# A nanobody interface with an ABM domain-containing protein

## The starting interface

The starting design was a nanobody (VHH) that sat mainly through CDR2 against an ABM domain-containing protein from Hymenochaetales.

Starting design: QVQLVESGGGLVQPGGSLRLSCAASRSISWRKTMGWYRQAPGKERESVASHSFYGITKYADSVKGRFTISRDNAKNTVYLQMNSLKPEDTAVYYCTTRDEVKKEISWGQGTQVTVSS

Target: MASTPDAFSNKVILVAQVSAKPGKGDDLQRYLTAIHKFSNSDGEPGCLTFRTSRSGDKFVVFEEYADKAAVAKHFEGEQFKAFVAAAPEIAEGGPTLAYYEEFTSA

Predicted starting complex, target first:
């Protein structure tokens, strides 16, 4: 995995992981749900995939972006900024971000 | 408060390379964007490069392909690798942090880079 998509020339896959503090799982889910709704809307056309998942207090988000610029726009989004502001109260540190390039059978 | 201390500046010939370092006095919050600005004599400060905690880097057009920003979390340090230096890169280079929540920018004291024969 890569910690930055700088070397990528095409679509960007991002796997994000974050854990909620004890008792804060539903709060964290609400913030991720707000991001999910926006990123899957016409407001973020560069986000091609945004799928959220949860196991207990652990969350994984699978994301796909058209290019590096689309990734940057995603992180400038108001819903993401709201999560960042809330994170010290609800999450165990910041999200872990891992970048991949997609490969296919073609 | 985070204090930022730059090092690695100096005199170099055109085509040469320098690596600037910026040490932070405290652990850099996962929510902060690190960056480099520069100011040439008689000009305004301009952004050179930035590195968000998300791993997104941005560069001024004038330095793309020649400069690389990187970040070492274990050392609380950010770097600027400057290759293929030109006389127009001569400036005082400042390390910065930007708090993504408070939208405040902290500045280092600056380090001089001079590119001349």
């Amino acid at each position: 995995m890569a910690s930055t998509p700088d070397a990528f020339s095409n679509k960007v896959i991002l796997v994000a992981q974050v854990s909620a503090k004890p008792g804060k799982g539903d709060d964290l889910q609400r913030y991720l749900t707000a991001i999910h709704k926006f990123s899957n809307s016409d407001g973020e056309p560069g986000c091609l995939t945004f799928r959220t998942s949860r196991s207990g207090d652990k969350f994984v988000v699978f994301e796909e972006y058209a290019d590096k610029a689309a990734v940057a726009k995603h992180f400038e989004g108001e819903q993401f900024k709201a999560f960042v502001a809330a994170a010290p109260e609800i999450a165990e540190g910041g999200p872990t971000l891992a970048y991949y390039e997609e490969f296919t059978s073609a | 408060q985070v204090q930022l201390v730059e090092s690695g500046g100096g005199l170099v010939q055109p085509g040469g390379s320098l690596r600037l370092s910026c040490a932070a006095s405290r652990s850099i919050s996962w929510r902060k964007t690190m960056g480099w600005y520069r100011q040439a004599p008689g000009k305004e400060r301009e952004s050179v490069a930035s590195h968000s905690f998300y791993g997104i880097t941005k560069y001024a057009d004038s330095v793309k392909g020649r400069f690389t920003i990187s970040r070492d979390n274990a050392k609380n340090t950010v770097y600027l690798q400057m290759n293929s230096l030109k006389p127009e890169d001569t400036a005082v280079y400042y390390c910065t942090t930007r708090d993504e929540v408070k939208k405040e920018i902290s500045w280092g004291q600056g380090t001089q880079v001079t590119v001349s024969s």

Numbering is sequential along each chain, not by an antibody scheme. All structures and effects on binding were computed, and none was tested experimentally.

Binder F53 lay against target F80 and P95, while binder Y54 met the target's helical F75 and F80 and formed a backbone hydrogen bond with its strand residue Y99. Binder G55 and T57 hydrogen-bonded to T4 and D6, respectively, in the target's N-terminal loop. Binder I56 contacted target P5, V71 and A72, and binder K58 formed a salt bridge with target E76. From CDR1 and CDR3, W30, R31 and V101 converged on target V84, with W30 also covering target A87, G94 and P95.

Each design was built from and compared with the best so far, called the reference, initially the starting design.

## CDR2 and its flanking contacts

Adding R31->S + F53->E + G55->I to the binder was predicted to weaken binding. No reliable pose emerged, so any explanation rests on the earlier contacts. Glutamate put a charge where a ring had met the nonpolar target residues F80 and P95, and isoleucine may have crowded the backbone hydrogen bond to target T4.

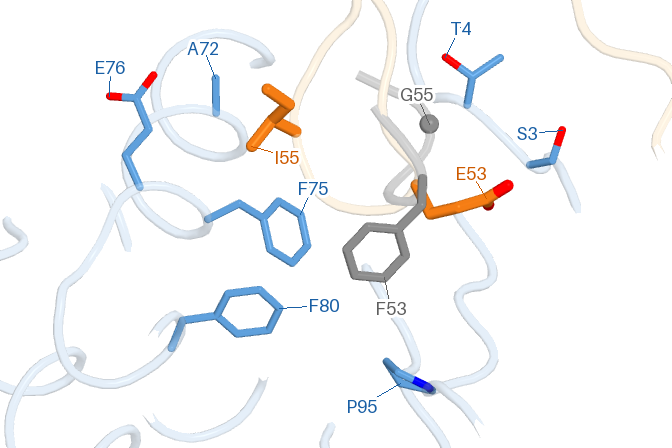
G55->I and F53->E overlaid on the reference pose near target T4, F80 and P95, with old side chains gray, new ones orange and target residues blue. In every panel, a dashed line is a polar contact in that particular model; the description keeps to bonds found in a majority of the models.

Against the reference, R31->S + I56->P + V101->L ranked lower for predicted binding. The complex could not be modelled confidently. Proline restricts the backbone and has less reach than isoleucine, so it may have distorted CDR2 and withdrawn from target P5, V71 and A72. Both other replacements altered neighbours of target V84.

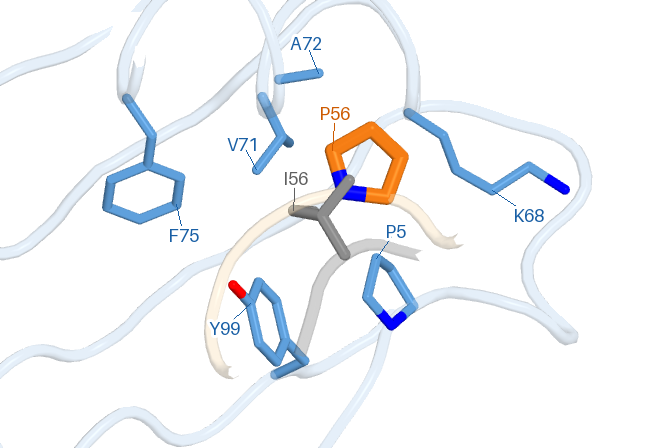
I56->P overlaid on the reference pose beside target P5, V71 and A72.

The binding prediction for G55->Y + I56->T was a loss. Although the new geometry was uncertain, tyrosine added bulk where glycine had approached target T4, and threonine offered a smaller, more polar surface to the nonpolar patch that isoleucine had covered.

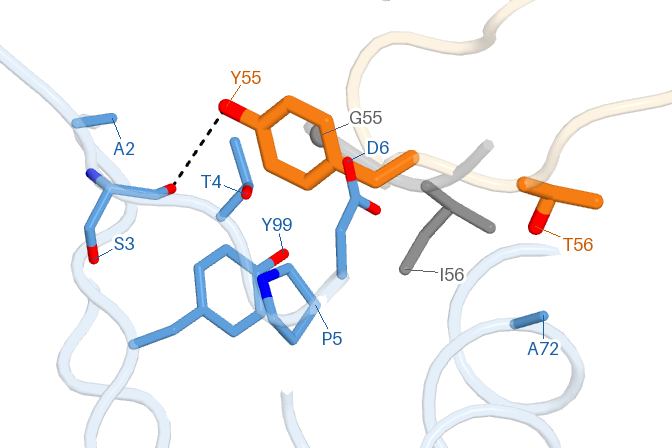
G55->Y and I56->T with target T4, P5 and A72.

Introducing W30->S + G55->Y + T57->K was expected to make binding weaker. No dependable pose was obtained. Serine could hardly span the surface from target V84 to P95 as tryptophan had. Lysine might have complemented target D6, but any such benefit did not rescue this combination.

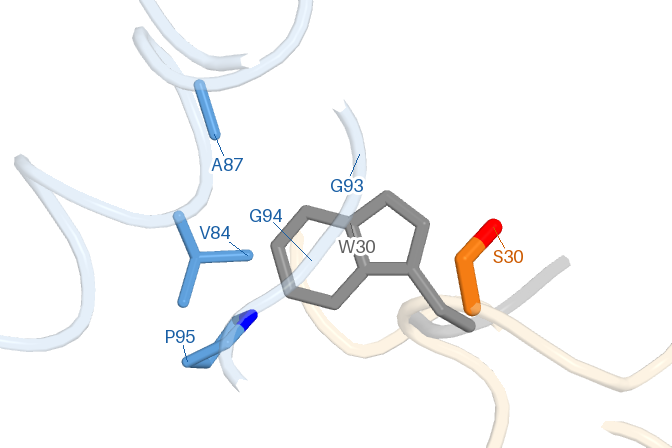
W30->S overlaid on the reference pose near target V84, A87 and P95.

Compared with the reference, F53->M + Y54->L + G55->A ranked lower for computed binding. Its placement was unresolved. All the new side chains were nonpolar, suggesting that hydrophobicity alone could not replace the rings facing target F75 and F80, although even alanine at binder position 55 may have contributed.

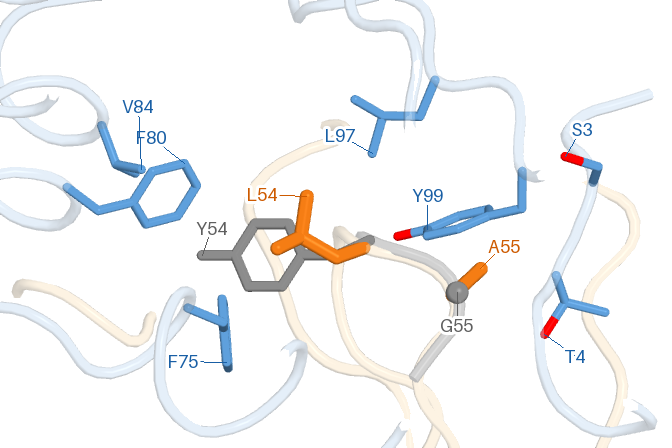
Y54->L and G55->A with target T4, F75, F80 and Y99.

For W30->M + Y54->F + G55->R, the modelled result was a loss of binding. No trustworthy contacts could be assigned. Methionine and phenylalanine preserved nonpolar surface, whereas arginine placed a long, charged chain beside target T4. That made arginine a plausible cause, though its effect was not isolated.

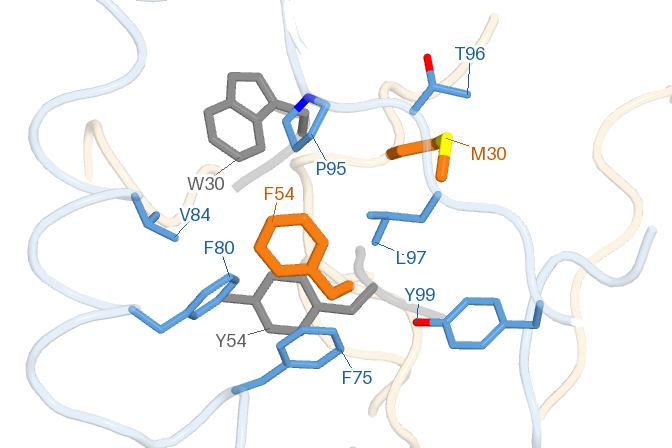
Y54->F and W30->M with target F75, F80, V84 and P95.

Making the replacements Y54->F + I56->F was predicted to loosen binding. The pose remained doubtful. The first removed only a hydroxyl, while the second exchanged a branched chain for a larger, rigid ring that may have fitted poorly among target P5, V71 and A72.

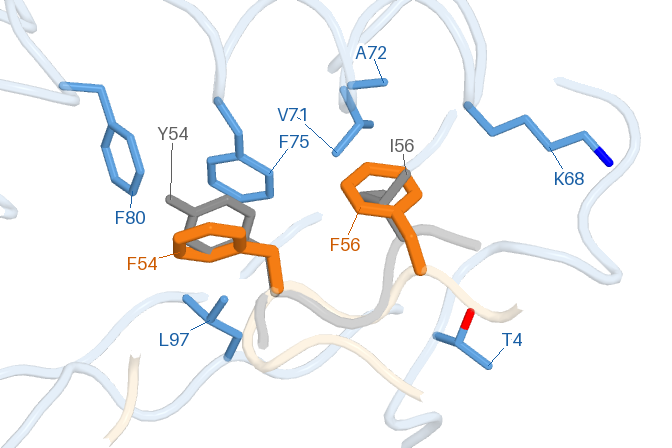
I56->F and Y54->F with target V71, A72, F75 and F80.

## The aromatic pair and its neighbours

The W30->Y + F53->I + Y54->L design ranked below the reference for predicted binding. It lacked a convincing pose. Each replacement shrank a side chain facing the target's hydrophobic surface around F75, F80, V84 and P95, probably leaving that surface less well covered.

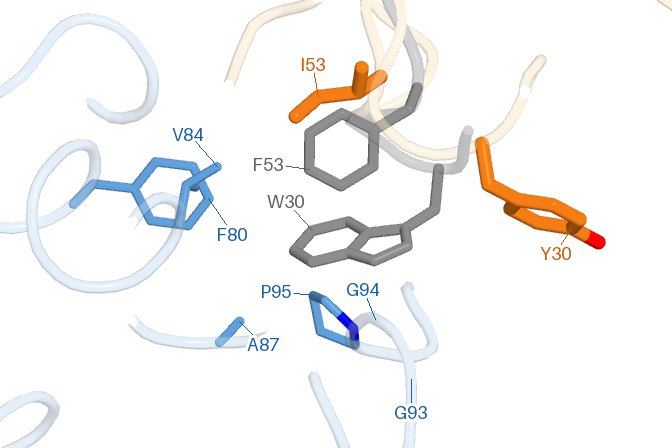
W30->Y and F53->I overlaid on the reference pose near target F80, V84 and P95.

The binding prediction for F53->W + Y54->F + E100->I was a gain. Binder W53 kept target F80 and P95 and extended to F75 and L97. Binder F54 exchanged target F80 for A72 while retaining F75 and the backbone bond to Y99, which needed no hydroxyl. Binder I100 reached target V84, where glutamate had made no steady contact, and binder I56 shifted from target V71 and A72 to K68. Broader nonpolar coverage probably helped, and all three replacements entered the new reference.

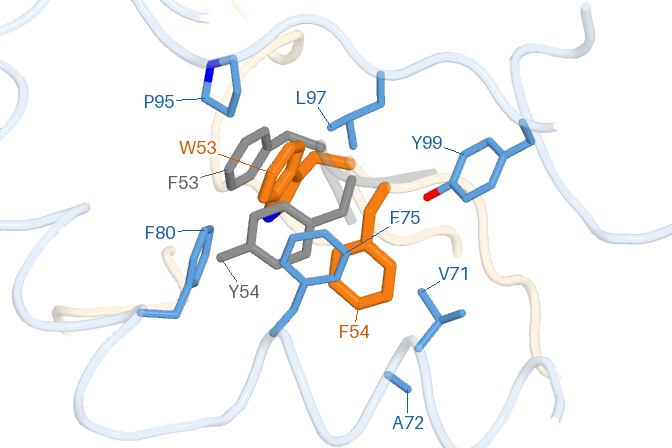
Y54->F and F53->W with target A72, F75, F80, P95 and L97.

Adding F54->H + G55->T + I56->T to this reference was predicted to make binding much weaker. No reliable arrangement was found. Consecutive polar side chains now occupied a stretch that had met target P5, A72 and F75, and burying them there would presumably cost hydrogen bonds to water.

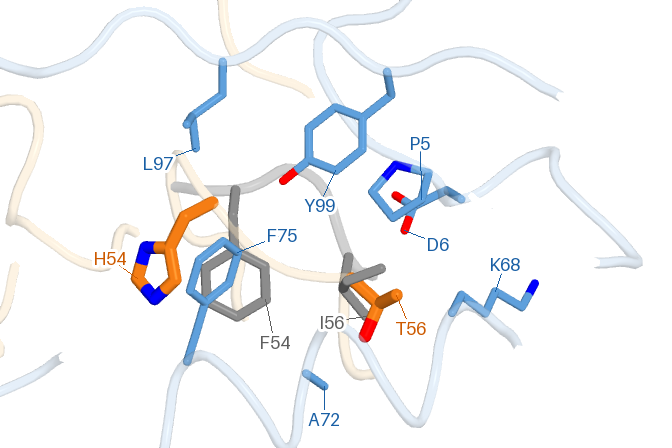
F54->H and I56->T with target P5, A72 and F75.

Set against the reference, W53->F + I56->K ranked lower for modelled binding. The new contacts were uncertain. Restoring phenylalanine may have surrendered the reach to target F75 and L97, while lysine brought a positive charge to a position adjoining target K68.

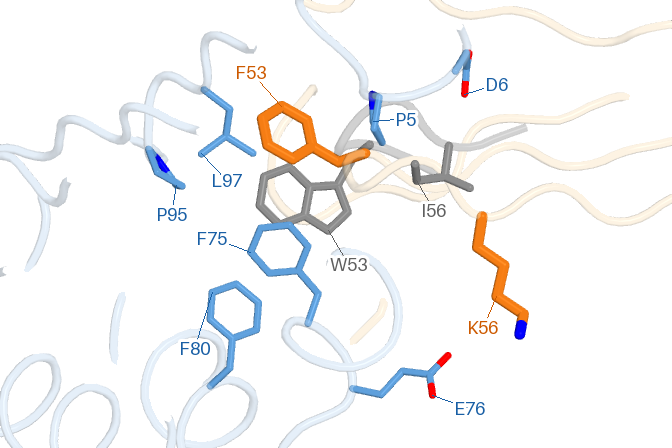
W53->F and I56->K with target P5, F75, P95 and L97.

For W30->K + F54->P + I56->K, the computed result was a large loss of binding. The binder could not be placed with confidence. W30 had by then rested on target F80, F83, V84, G94 and P95, an unlikely home for a charge. Proline removed both a ring and a backbone NH, possibly disrupting the bond to target Y99.

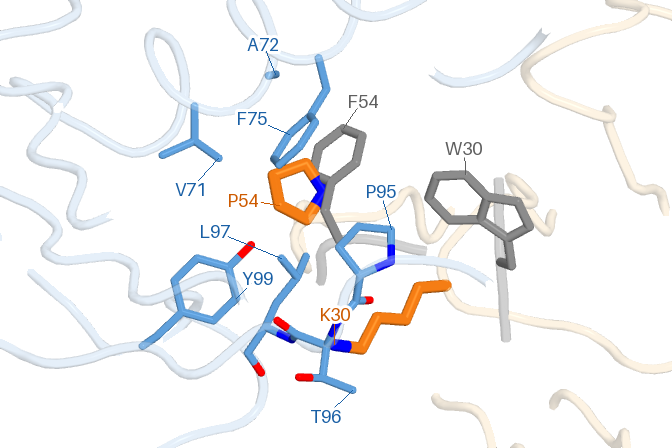
W30->K and F54->P overlaid on the reference pose near target F75, P95 and Y99.

Introducing W53->Y + I56->N + T57->K was expected to weaken binding. With no secure pose, the likely costs were a smaller ring against target F75 and L97, a polar amide beside target P5, and disturbance of the close contact between threonine and target D6.

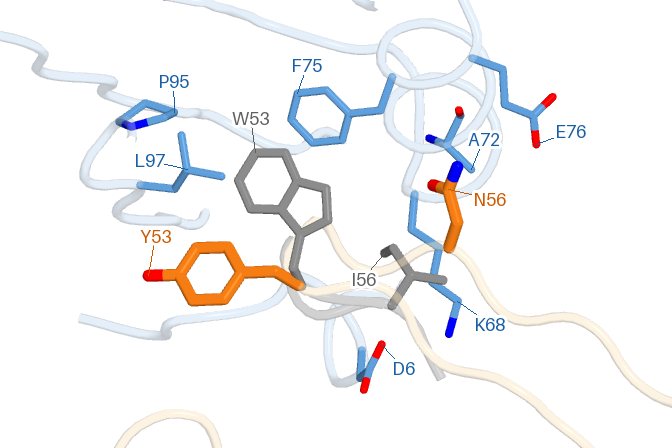
W53->Y and I56->N with target K68, F75, P95 and L97.

## The target helix around V84

Benchmarked against the reference, W30->M + V101->I ranked far higher for predicted binding. Binder M30 retained target V84, G94 and P95, gave up F80 and F83, and added A87. Binder I101 met target K81, whereas valine had met V84.

CDR2 also adjusted: F54 gained target F80 and V84, while W53 left target F75, F80 and L97 and gained G94. Flexible methionine may have made room for the F54 ring, but the two replacements were not separated, and both were carried forward. The earlier loss involving W30->M had therefore been a poor guide to methionine itself.

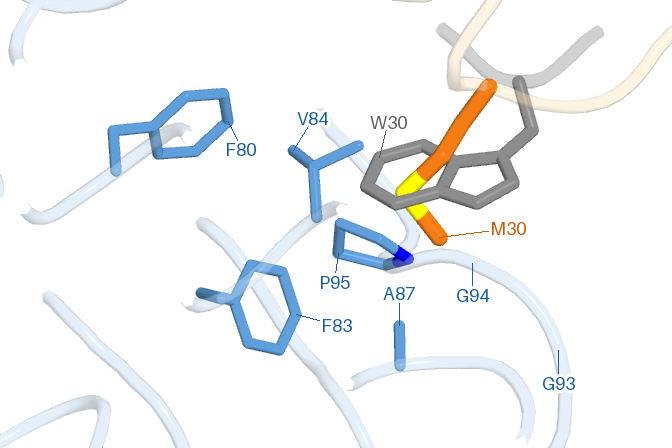
W30->M with target F80, F83, V84, A87 and P95.

## CDR2 along the target's N-terminal loop

The binding prediction for F54->Y + G55->L + K58->R was a large loss. No credible pose resulted. Tyrosine returned a hydroxyl to a ring now surrounded by target F75, F80, V84 and L97. Leucine may have crowded target residues S3 to D6, which glycine had only grazed, and arginine kept the charge facing target E76 but changed its geometry.

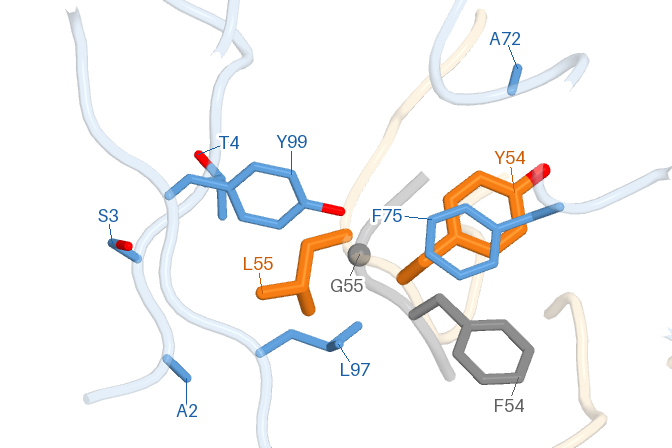
F54->Y and G55->L with target S3, T4, F75 and L97.

Adding K32->E + H51->Y + T57->I was predicted to tighten binding. Binder Y51 rested against target T4, which histidine had scarcely reached, and binder I57 stayed against target D6 without threonine's hydrogen bond. Binder G55 regained its backbone bond to target T4, binder I56 and I101 gained target P5 and V84, respectively, and binder M30 lost target G94.

Closer seating along the target loop plausibly explained the gain. Binder position 32 made no steady contact before or after, so contacts did not account for any contribution from it. This design became the reference.

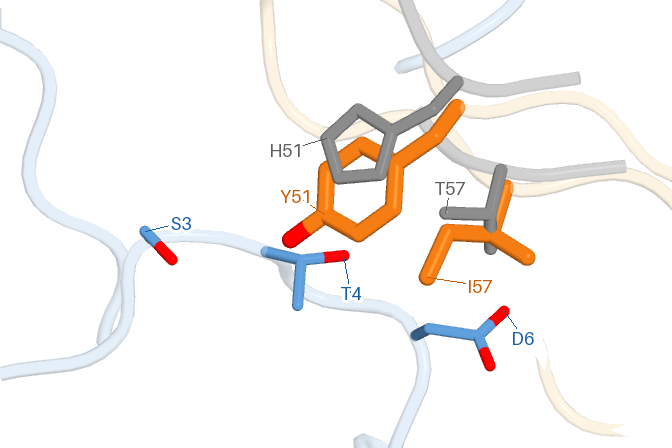
T57->I and H51->Y with target S3, T4 and D6.

Relative to that reference, Y51->K + F54->S + I56->L ranked far lower for computed binding. Binder K51 lost target T4. Binder S54 kept target F75 and the backbone bond to Y99 but lost F80, V84 and L97. Binder L56 held target P5 and A72 without V71 or F75, and binder M30 lost target A87. The surviving hydrogen bond apparently could not compensate for the thinner packing.

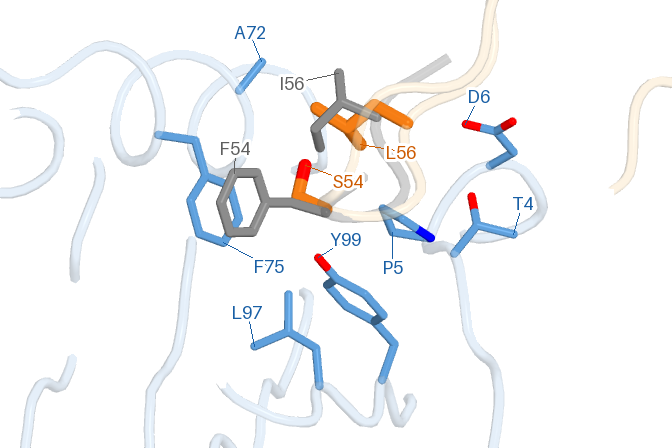
F54->S and I56->L with target P5, A72, F75, L97 and Y99.

For Y51->F + F54->L + I100->V, the modelled result was a large loss of binding. The pose was indeterminate. Binder I100 had only brushed target K81, so suspicion fell more on losing the flat ring among target F75, F80 and L97, or the hydroxyl of the tyrosine beside target T4.

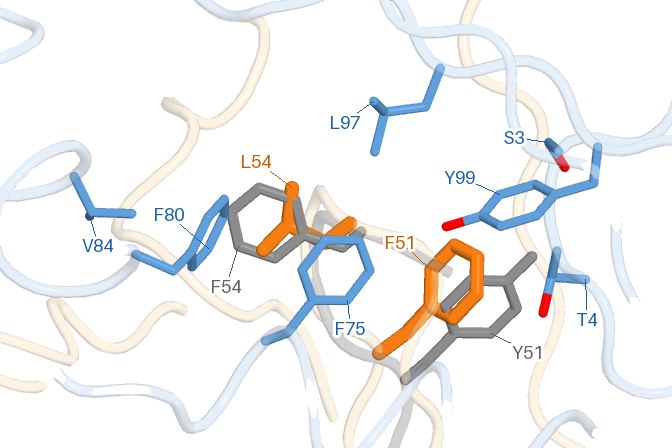
F54->L and Y51->F with target T4, F75, F80 and L97.

Introducing G55->P + K58->Y was expected to make binding much weaker. No firm structure was available to show why. Proline probably disturbed the backbone that bonded to target T4, and tyrosine removed the charge needed for the salt bridge to target E76.

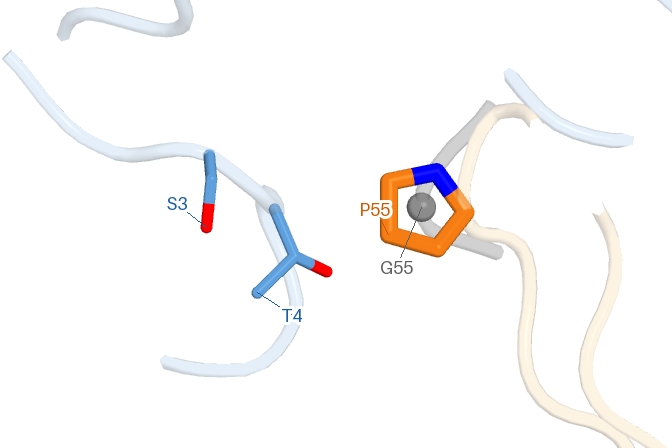
G55->P with target S3 and T4.

## The interface as a whole

The best design carried W30->M + K32->E + H51->Y + F53->W + Y54->F + T57->I + E100->I + V101->I. It ranked far above the start for predicted binding, and its interface was modelled with confidence.

Final design: QVQLVESGGGLVQPGGSLRLSCAASRSISMRETMGWYRQAPGKERESVASYSWFGIIKYADSVKGRFTISRDNAKNTVYLQMNSLKPEDTAVYYCTTRDIIKKEISWGQGTQVTVSS

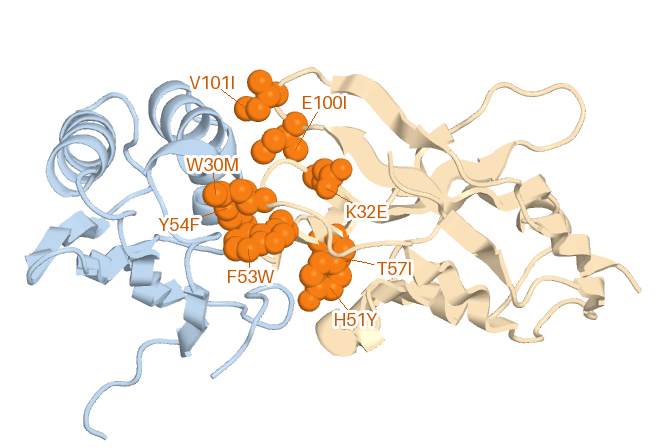
The final complex, with the target pale blue, the binder pale orange and side chains that differ from the start as orange spheres.

The predictions favored a hydrophobic core in CDR2: F54 against target F75, F80, V84 and L97, with a backbone bond to Y99; W53 over target G94 and P95; and branched I56 against target P5, V71, A72 and F75. Around it, they favored binder Y51 and G55 at target T4, binder I57 at target D6, and binder K58 paired with target E76. Nonpolar M30 and I101, together with R31, gave the binder coverage around target V84. Binder K103 remained near the like-charged target K81, a possible liability that was not explored.

Because replacements came in groups, these preferences were inferences. Every design that replaced binder G55 or I56 fared worse, as did every design that removed the aromatic ring at 53 or 54, put serine or lysine at 30, or replaced R31 or K58. The predictions thus favored avoiding those changes and refining the nonpolar fit around an intact glycine, isoleucine and salt bridge in CDR2.